Side-chain changes in a minibinder against a DUF2199 domain-containing protein

The surface that the binder covers on this DUF2199 domain-containing protein is made mostly of loops, with a small contribution from strands. Two of the loops set aspartates beside hydrophobic side chains, and another is rich in proline. The binder is a helical protein of 85 residues that faces this surface mainly with its first two helices. All structures and binding outcomes described here come from computation, not experiment.

Target sequence: MGNGSHKESGLSKSTWSDADFEEMGWHDATIHGLSVQPTDDLLPRLLFDLDYIVRWVHPVPPATHFSFWVSPVTLVFEDVFDLEGDLDFKGFAVDLEVDRVHRLVPDDARPNFAPCPLWHIEGHAFDLKFRASGFRQYFRQAPSLVSRQALPYAERGGCGFTELGFS

Starting binder sequence: SNSRKGADGTPEEQKEMVDHIREKLKHYLAWVKAAIAAGDTATLATLKEKFKIFLGQLDQHPDIQALLTAEVKALIAELKELLPG

Predicted complex (target, then binder):
């Protein structure tokens, strides 16, 4: 049971979008699931189940290790096109940790087109590139203050792709 | 490297991609026509926005455009007429 109020995490809302991209960072986020979801629309969606680090908390002596405000999230990219990349699972299973998410926004504004940014999600054991019109990120639980960067399976409510922020 | 599918694939893989696009566009056209017949303006607005996104993605891939068949181009043209602006 966490002792800290999730308001101490600094999380201001439980649903974020690509409009918030400049305030977000996925460094050290652990991906627990990836889903390419065909739709009745022309282009599929790409979903990630991951542990998002809301805030890194510096140790206060006598503690020597960081603590982390972490939430399980569903990250949803819309209108996905040209998805490519690799997964490098050699030997025993490793965590899929994100290093950085990049957004390259095209500078071409045309009245009959809605151009889509190029997204690049790079990590230690994977590299994914795709175009998508944007994203939404749903924080499925209020952030918890934990001693590791990833949440235990039971505490995060397992794995899933629920598109609903906590209330 | 080879066999990434899509525009970089074998002729069979290229045909499979174009066939997939054709079937998605046929379904989409039927959906647009049904929404028009129903007077469902909210659905039409969404379909128009999604179609513009698709066109933007396609515009960024001239290699895929070069593989499109006359049938696919005709489906796109019809959708442009039904979803103007």

Each mutant is made from the best design so far and compared with it. Changes always refer to the binder and are carried forward only where stated.

The first mutant, G56Y, replaces a glycine in helix 2 that only grazes the target's Phe113 and Ala114. It is predicted to bind more tightly and becomes the best design so far. Tyr56 lies against the target loop from Phe113 to Cys116 and hydrogen bonds to Asp108, so the ring probably fills space that glycine leaves empty.

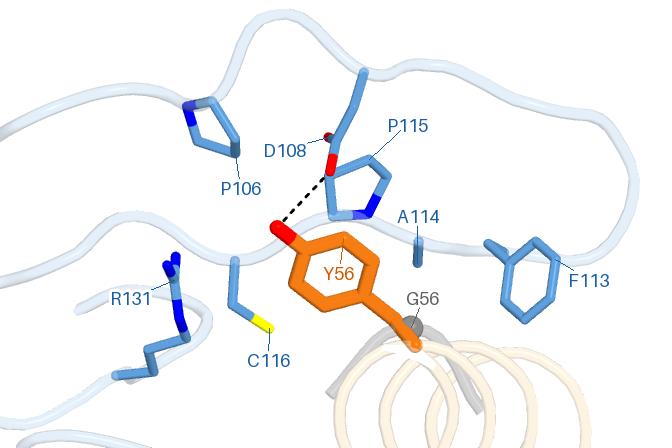
G56Y, with the old residue in gray, the new in orange and target residues, including Asp108 and Phe113 to Cys116, in blue. Here and below, any dashes link polar atoms that lie close in one sampled model; some don't hold up in repeat predictions, and the text doesn't count them.

K50D+F54H alters two residues of helix 2. Lys50 forms salt bridges with the target's Asp41, Glu78 and Asp79, while Phe54 rests on its Leu42. The pair is predicted to destabilize the complex greatly, and no reliable bound arrangement emerges. An acid among acids and a more polar ring beside leucine could both be harmful, but their effects cannot be separated.

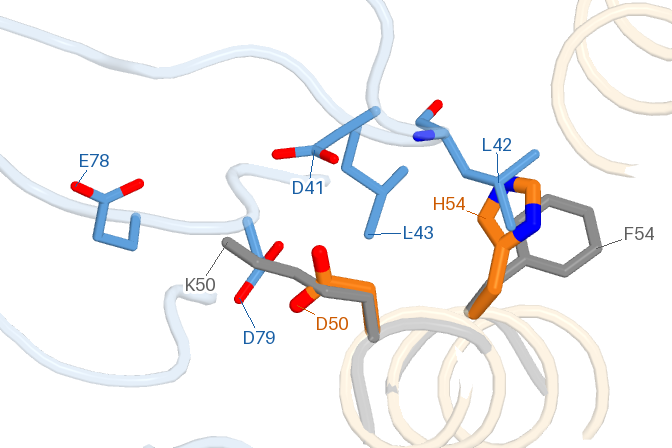
K50D+F54H laid onto the earlier design's pose, near target Asp41, Leu42, Glu78 and Asp79.

In K24L+I53H, helix 1 gives up a lysine that hydrogen bonds to the target backbone at Thr39 and Asp41, and helix 2 an isoleucine touching the target's Asp79 and Cys116. Predicted binding is about the same. Leu24 keeps only a contact with the target's Leu42, whereas His53 adds a hydrogen bond to its Ala114 backbone. A loss may offset a gain, or neither may matter much.

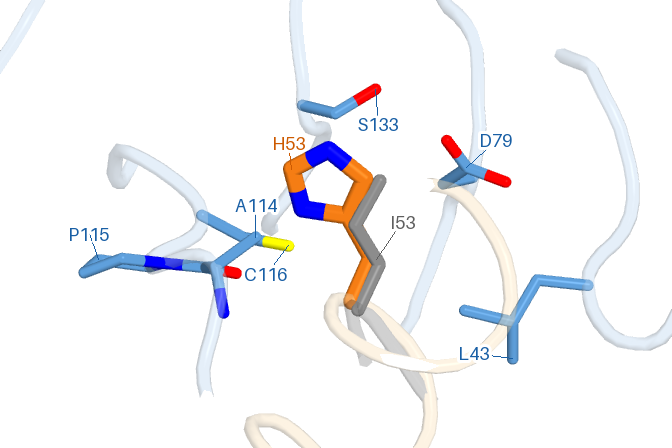
I53H beside target Asp79, Ala114, Cys116 and Ser133.

K52E reverses the charge of a helix 2 residue that lies along the target's Asn112, Phe113 and Ala114 and shares a backbone hydrogen bond with that alanine. This mutant is predicted to bind more weakly and cannot be placed on the target with confidence. Glutamate could make the same backbone bond, so the cause may be its shorter reach or its charge near a largely acidic surface.

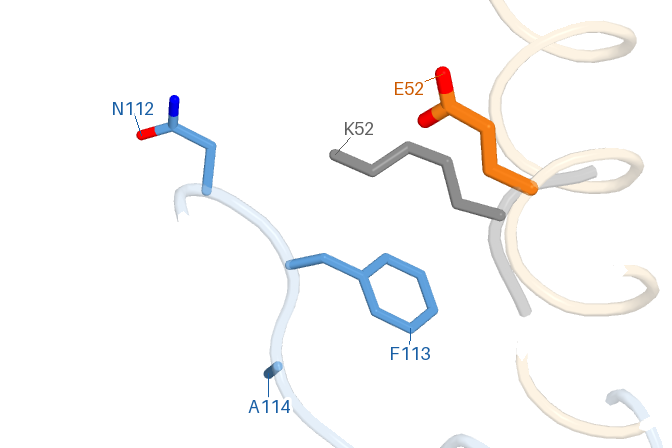
K52E with target Asn112, Phe113 and Ala114.

Y56A removes the helix 2 ring that spans the target's Asp108 and Phe113 to Cys116. The change is predicted to destabilize the complex, leaving the binding geometry uncertain. Since both glycine and alanine fare worse than tyrosine, the position seems to need a side chain large enough to reach across the loop.

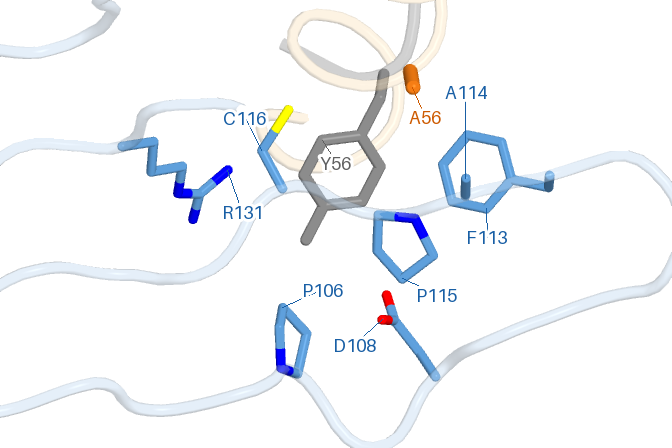
Y56A facing target Asp108 and Phe113 to Cys116.

K50R keeps the positive charge with which Lys50 engages the target's Asp41, Glu78 and Asp79. Weaker binding is predicted. Of these partners Arg50 retains only Asp41, and the binder's Lys24 loses touch with the target's Leu42. Charge alone appears insufficient, perhaps because lysine's compact tip fits among these acids better than arginine's broad one.

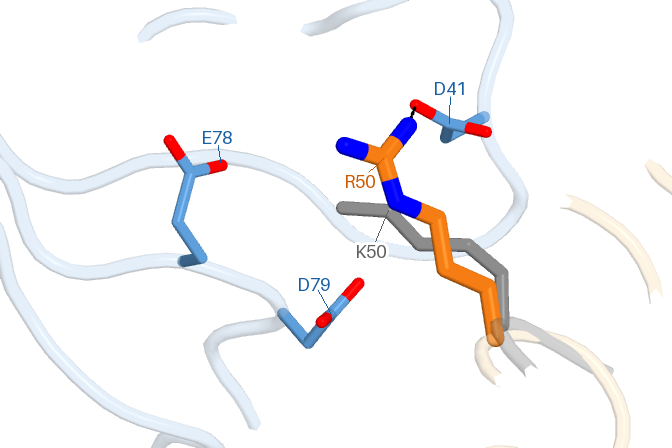
K50R among target Asp41, Glu78 and Asp79.

K24H exchanges the helix 1 lysine that touches the target's Leu42 and bonds to its backbone at Thr39 and Asp41. The predicted stability of the complex hardly moves. His24 preserves just the bond to Asp41, suggesting that the lysine's other contacts are dispensable.

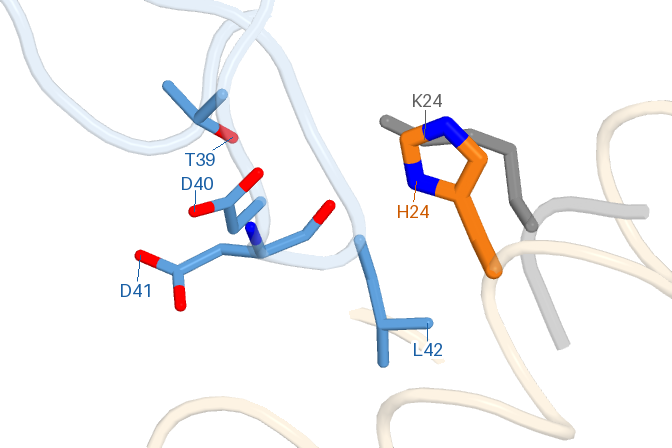
K24H beside the target loop from Thr39 to Leu42.

R4M lies in the loop near the binder's amino terminus, where Arg4 makes no lasting contact with the target. The mutant is predicted to bind about as tightly as the best design so far. Met4 finds no partner either, as expected outside the interface.

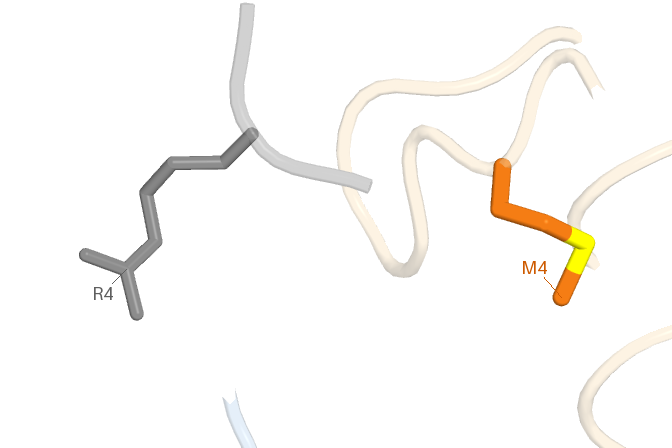
R4M, with the old binder laid onto the new pose and no target residue near enough to draw.

R4E+Y28S combines another change at that free position with removal of a helix 1 ring resting on the target's Asp41 and Leu42. Binding is predicted to be essentially unchanged. Glu4 has no steady partner, and Ser28 still reaches the target's Leu42, so the bulk of Tyr28 seems to add little.

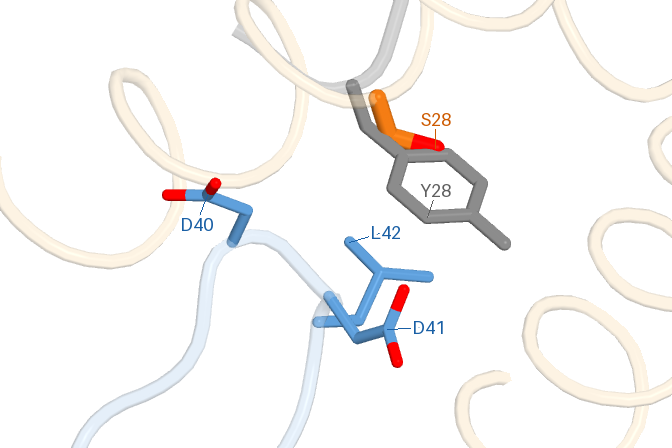
Y28S with target Asp40, Asp41 and Leu42.

I53H+P84F replaces Ile53, which touches the target's Asp79 and Cys116, and Pro84 in helix 4, which has no persistent contact. Together the changes are predicted to stabilize the complex, and both are carried forward. His53 again bonds to the target's Ala114 backbone, and Phe84 settles against its Asn112. Because I53H brings no net gain alongside K24L, the added reach of Phe84 is a plausible explanation, although neither change is tested alone.

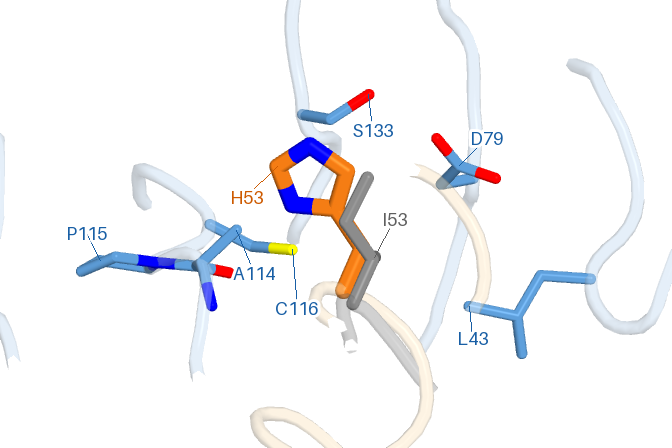
I53H amid target Asp79, Ala114, Cys116 and Ser133.

Y28H+H53I changes the tyrosine lying on the target's Leu42 and restores isoleucine in place of the histidine bonded to its Ala114. The mutant is predicted to bind more tightly and becomes the best design so far. His28 stays on Leu42 and hydrogen bonds to the target's Asp41. Ile53 keeps the histidine's neighbors without its bond, and the binder's Tyr56 gains a hydrogen bond to the target's Arg131. Credit cannot be divided, but the His53 bond appears unnecessary.

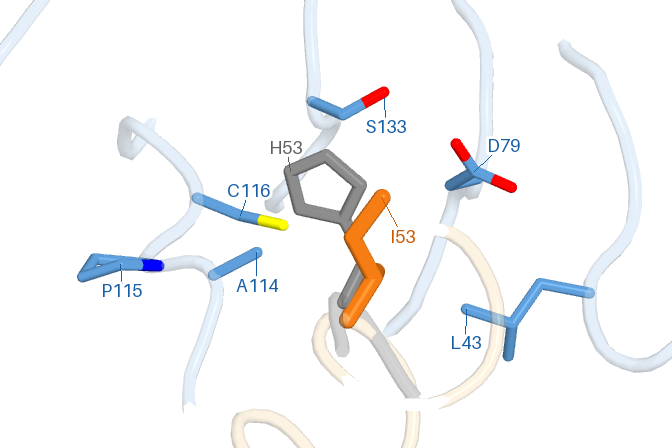
H53I near target Asp79, Ala114, Cys116 and Ser133.

Q57M replaces a helix 2 glutamine that leans on the target's Phe81. A more stable complex is predicted, and the change is kept. Met57 has the same partner, while hydrogen bonds from the binder's His28 and Tyr56 drop away. The likely gain is in the quality of the contact, since a nonpolar, sulfur-containing side chain suits an aromatic ring better than an amide does.

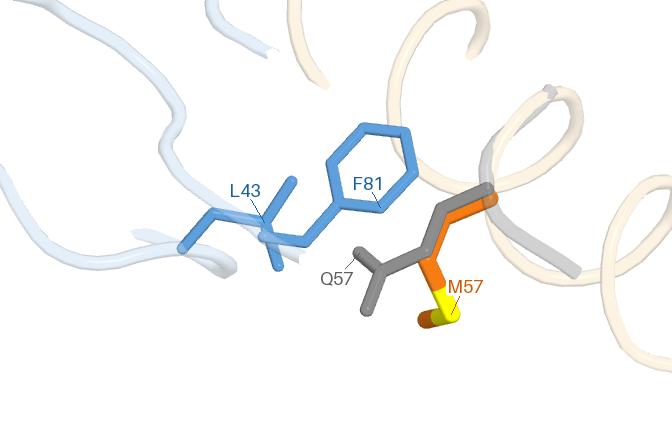
Q57M with target Leu43 and Phe81.

T46Y+H61N alters Thr46 in helix 2, which has no regular target partner, and His61 in the following loop, which hydrogen bonds to the target's Asp82. Tighter binding is predicted, so both changes are retained. Asn61 preserves that bond, Tyr46 lies against the target's Asp41 and hydrogen bonds to it, and Tyr56 regains its bond to the target's Arg131. The longer reach of Tyr46 may be responsible, but Asn61 could also contribute.

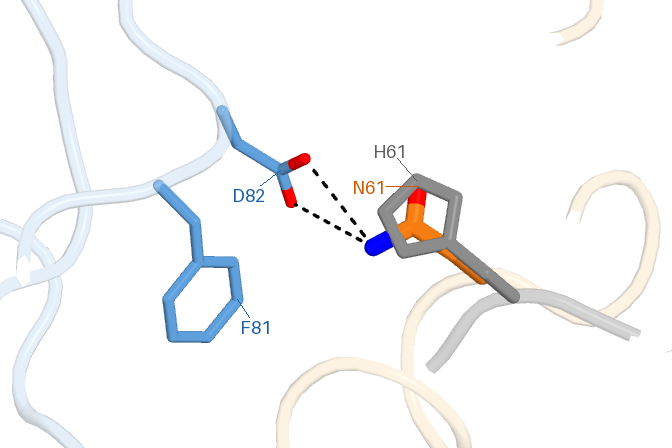
H61N beside target Phe81 and Asp82.

W31R swaps out a helix 1 tryptophan that sits against the target's Asp40. It is predicted to stabilize the complex and joins the best design so far. Arg31 hydrogen bonds to the backbone of Asp40 and forms a salt bridge with the neighboring Asp41. A positively charged donor probably complements this acidic loop better than a large, mostly nonpolar ring.

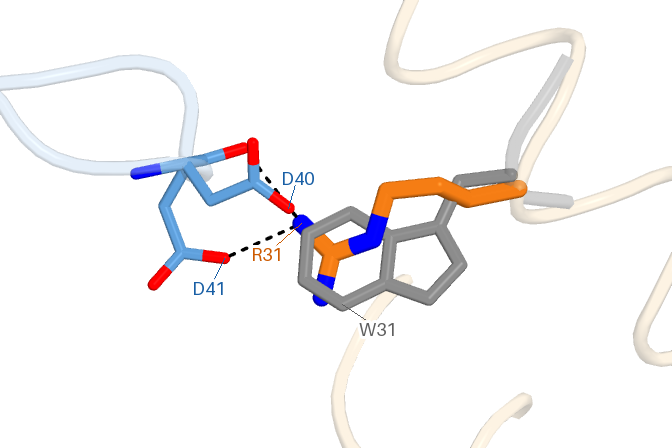
W31R facing target Asp40 and Asp41.

E49I removes a helix 2 glutamate that just brushes the target's Ala114. No appreciable change in binding is predicted. Ile49 is equally peripheral, which may explain the indifference, even though the binder's Lys50 gains a salt bridge to the target's Asp41.

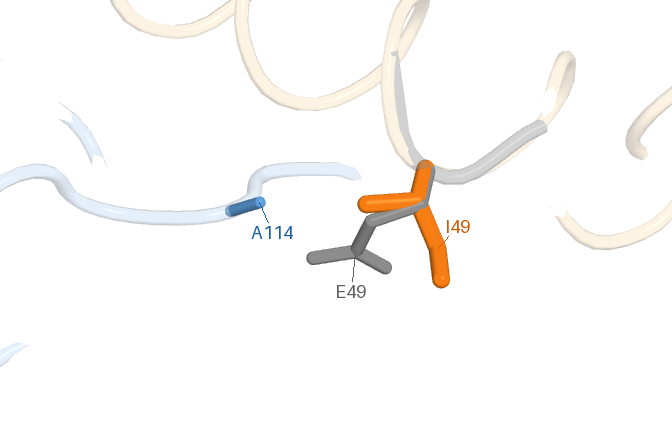
E49I near target Ala114.

Y46H+K50Y replaces the tyrosine bonded to the target's Asp41 and the lysine that touches the same aspartate and pairs with its Asp79. This mutant is predicted to bind more weakly. His46 makes no steady contact, and Tyr50 merely rests on Asp41. The lost hydrogen bond, the lost salt bridge or both could account for the result.

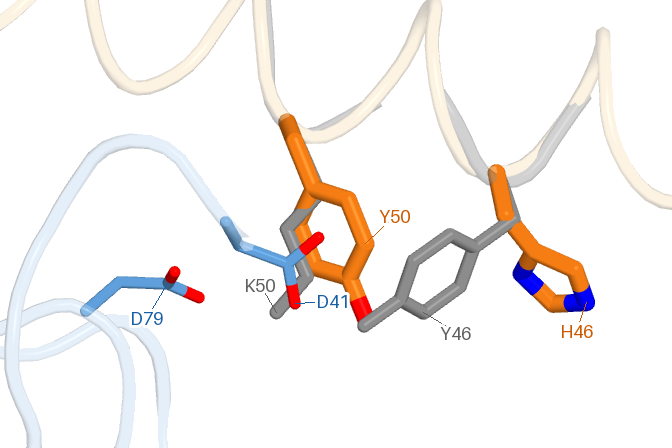
Y46H+K50Y with target Asp41 and Asp79.

L55R puts a charge where Leu55, in helix 2, meets the target's Phe113. The complex is predicted to be about as stable as before. Arg55 keeps that contact and adds a hydrogen bond to the target backbone at Asn112. Its aliphatic stem probably stands in for leucine, while the new bond may only repay the cost of displacing water.

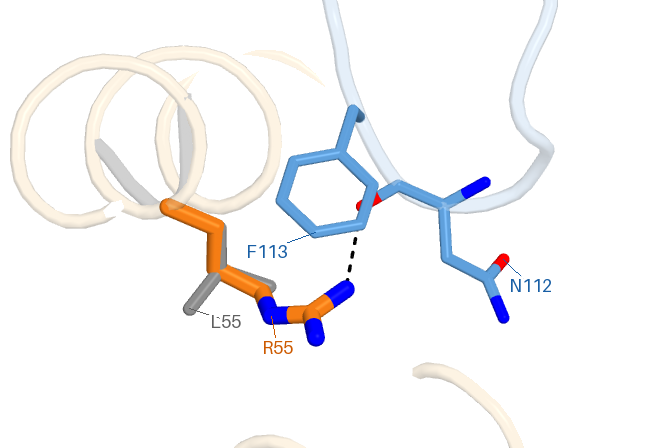
L55R beside target Asn112 and Phe113.

K50H+F51N changes adjacent residues of helix 2, the lysine paired with the target's Asp79 and a phenylalanine that only skims its Leu42. The mutant is predicted to bind far more weakly. His50 offers Asp79 a hydrogen bond instead of a salt bridge, Asn51 remains marginal, and the binder's Lys24, His27 and Arg31 lose contacts with the target's Thr39 or Asp40. Besides the lost charge, removing Phe51 might disturb how the binder's helices pack together, though that change is not tested alone.

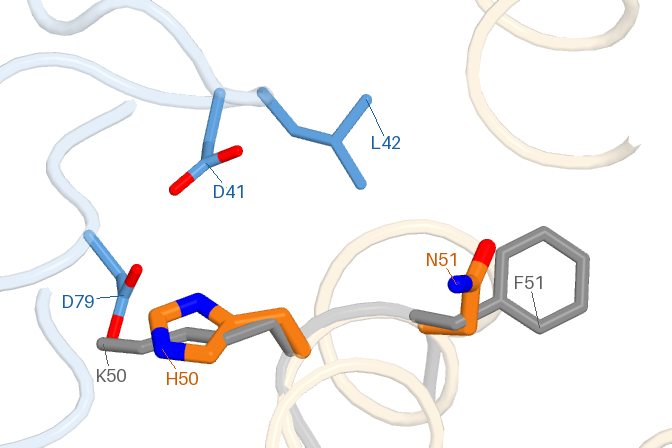
K50H+F51N near target Asp41, Leu42 and Asp79.

The best design overall is the one obtained with W31R. It differs from the start by Y28H+W31R+T46Y+G56Y+Q57M+H61N+P84F and is predicted to bind far more tightly, through a confidently modelled interface.

Final binder sequence: SNSRKGADGTPEEQKEMVDHIREKLKHHLARVKAAIAAGDTATLAYLKEKFKIFLYMLDQNPDIQALLTAEVKALIAELKELLFG

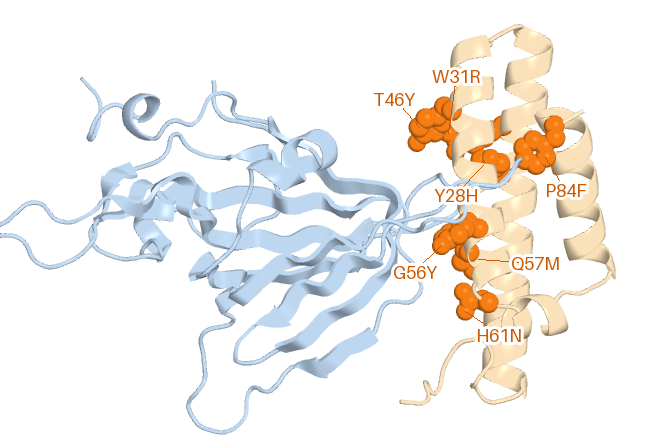
The whole final complex, with the target in pale blue, the binder in pale orange and side chains that differ from the start as orange spheres.

The predictions favor a binder whose second helix carries most of the interface. The clearest preferences are a large aromatic side chain, tyrosine, at position 56 against the target's Ala114 to Cys116, a nonpolar methionine at 57 against its Phe81, and lysines at 50, beside its Asp79, and 52, along its Asn112 to Ala114. From helix 1, arginine at 31 suits the target's Asp40 and Asp41. The binder's His28, Tyr46, Asn61 and Phe84 also line the interface, but their support comes only from paired changes, as does that for Phe54 on the target's Leu42.

Binder positions 4, 24, 49 and 55 tolerate the substitutions tried. The predictions argue against a small residue at 56, an acid at 52 and replacing Lys50, even with arginine. Less certainly, they also disfavor polar replacements for the binder's Phe51 and Phe54.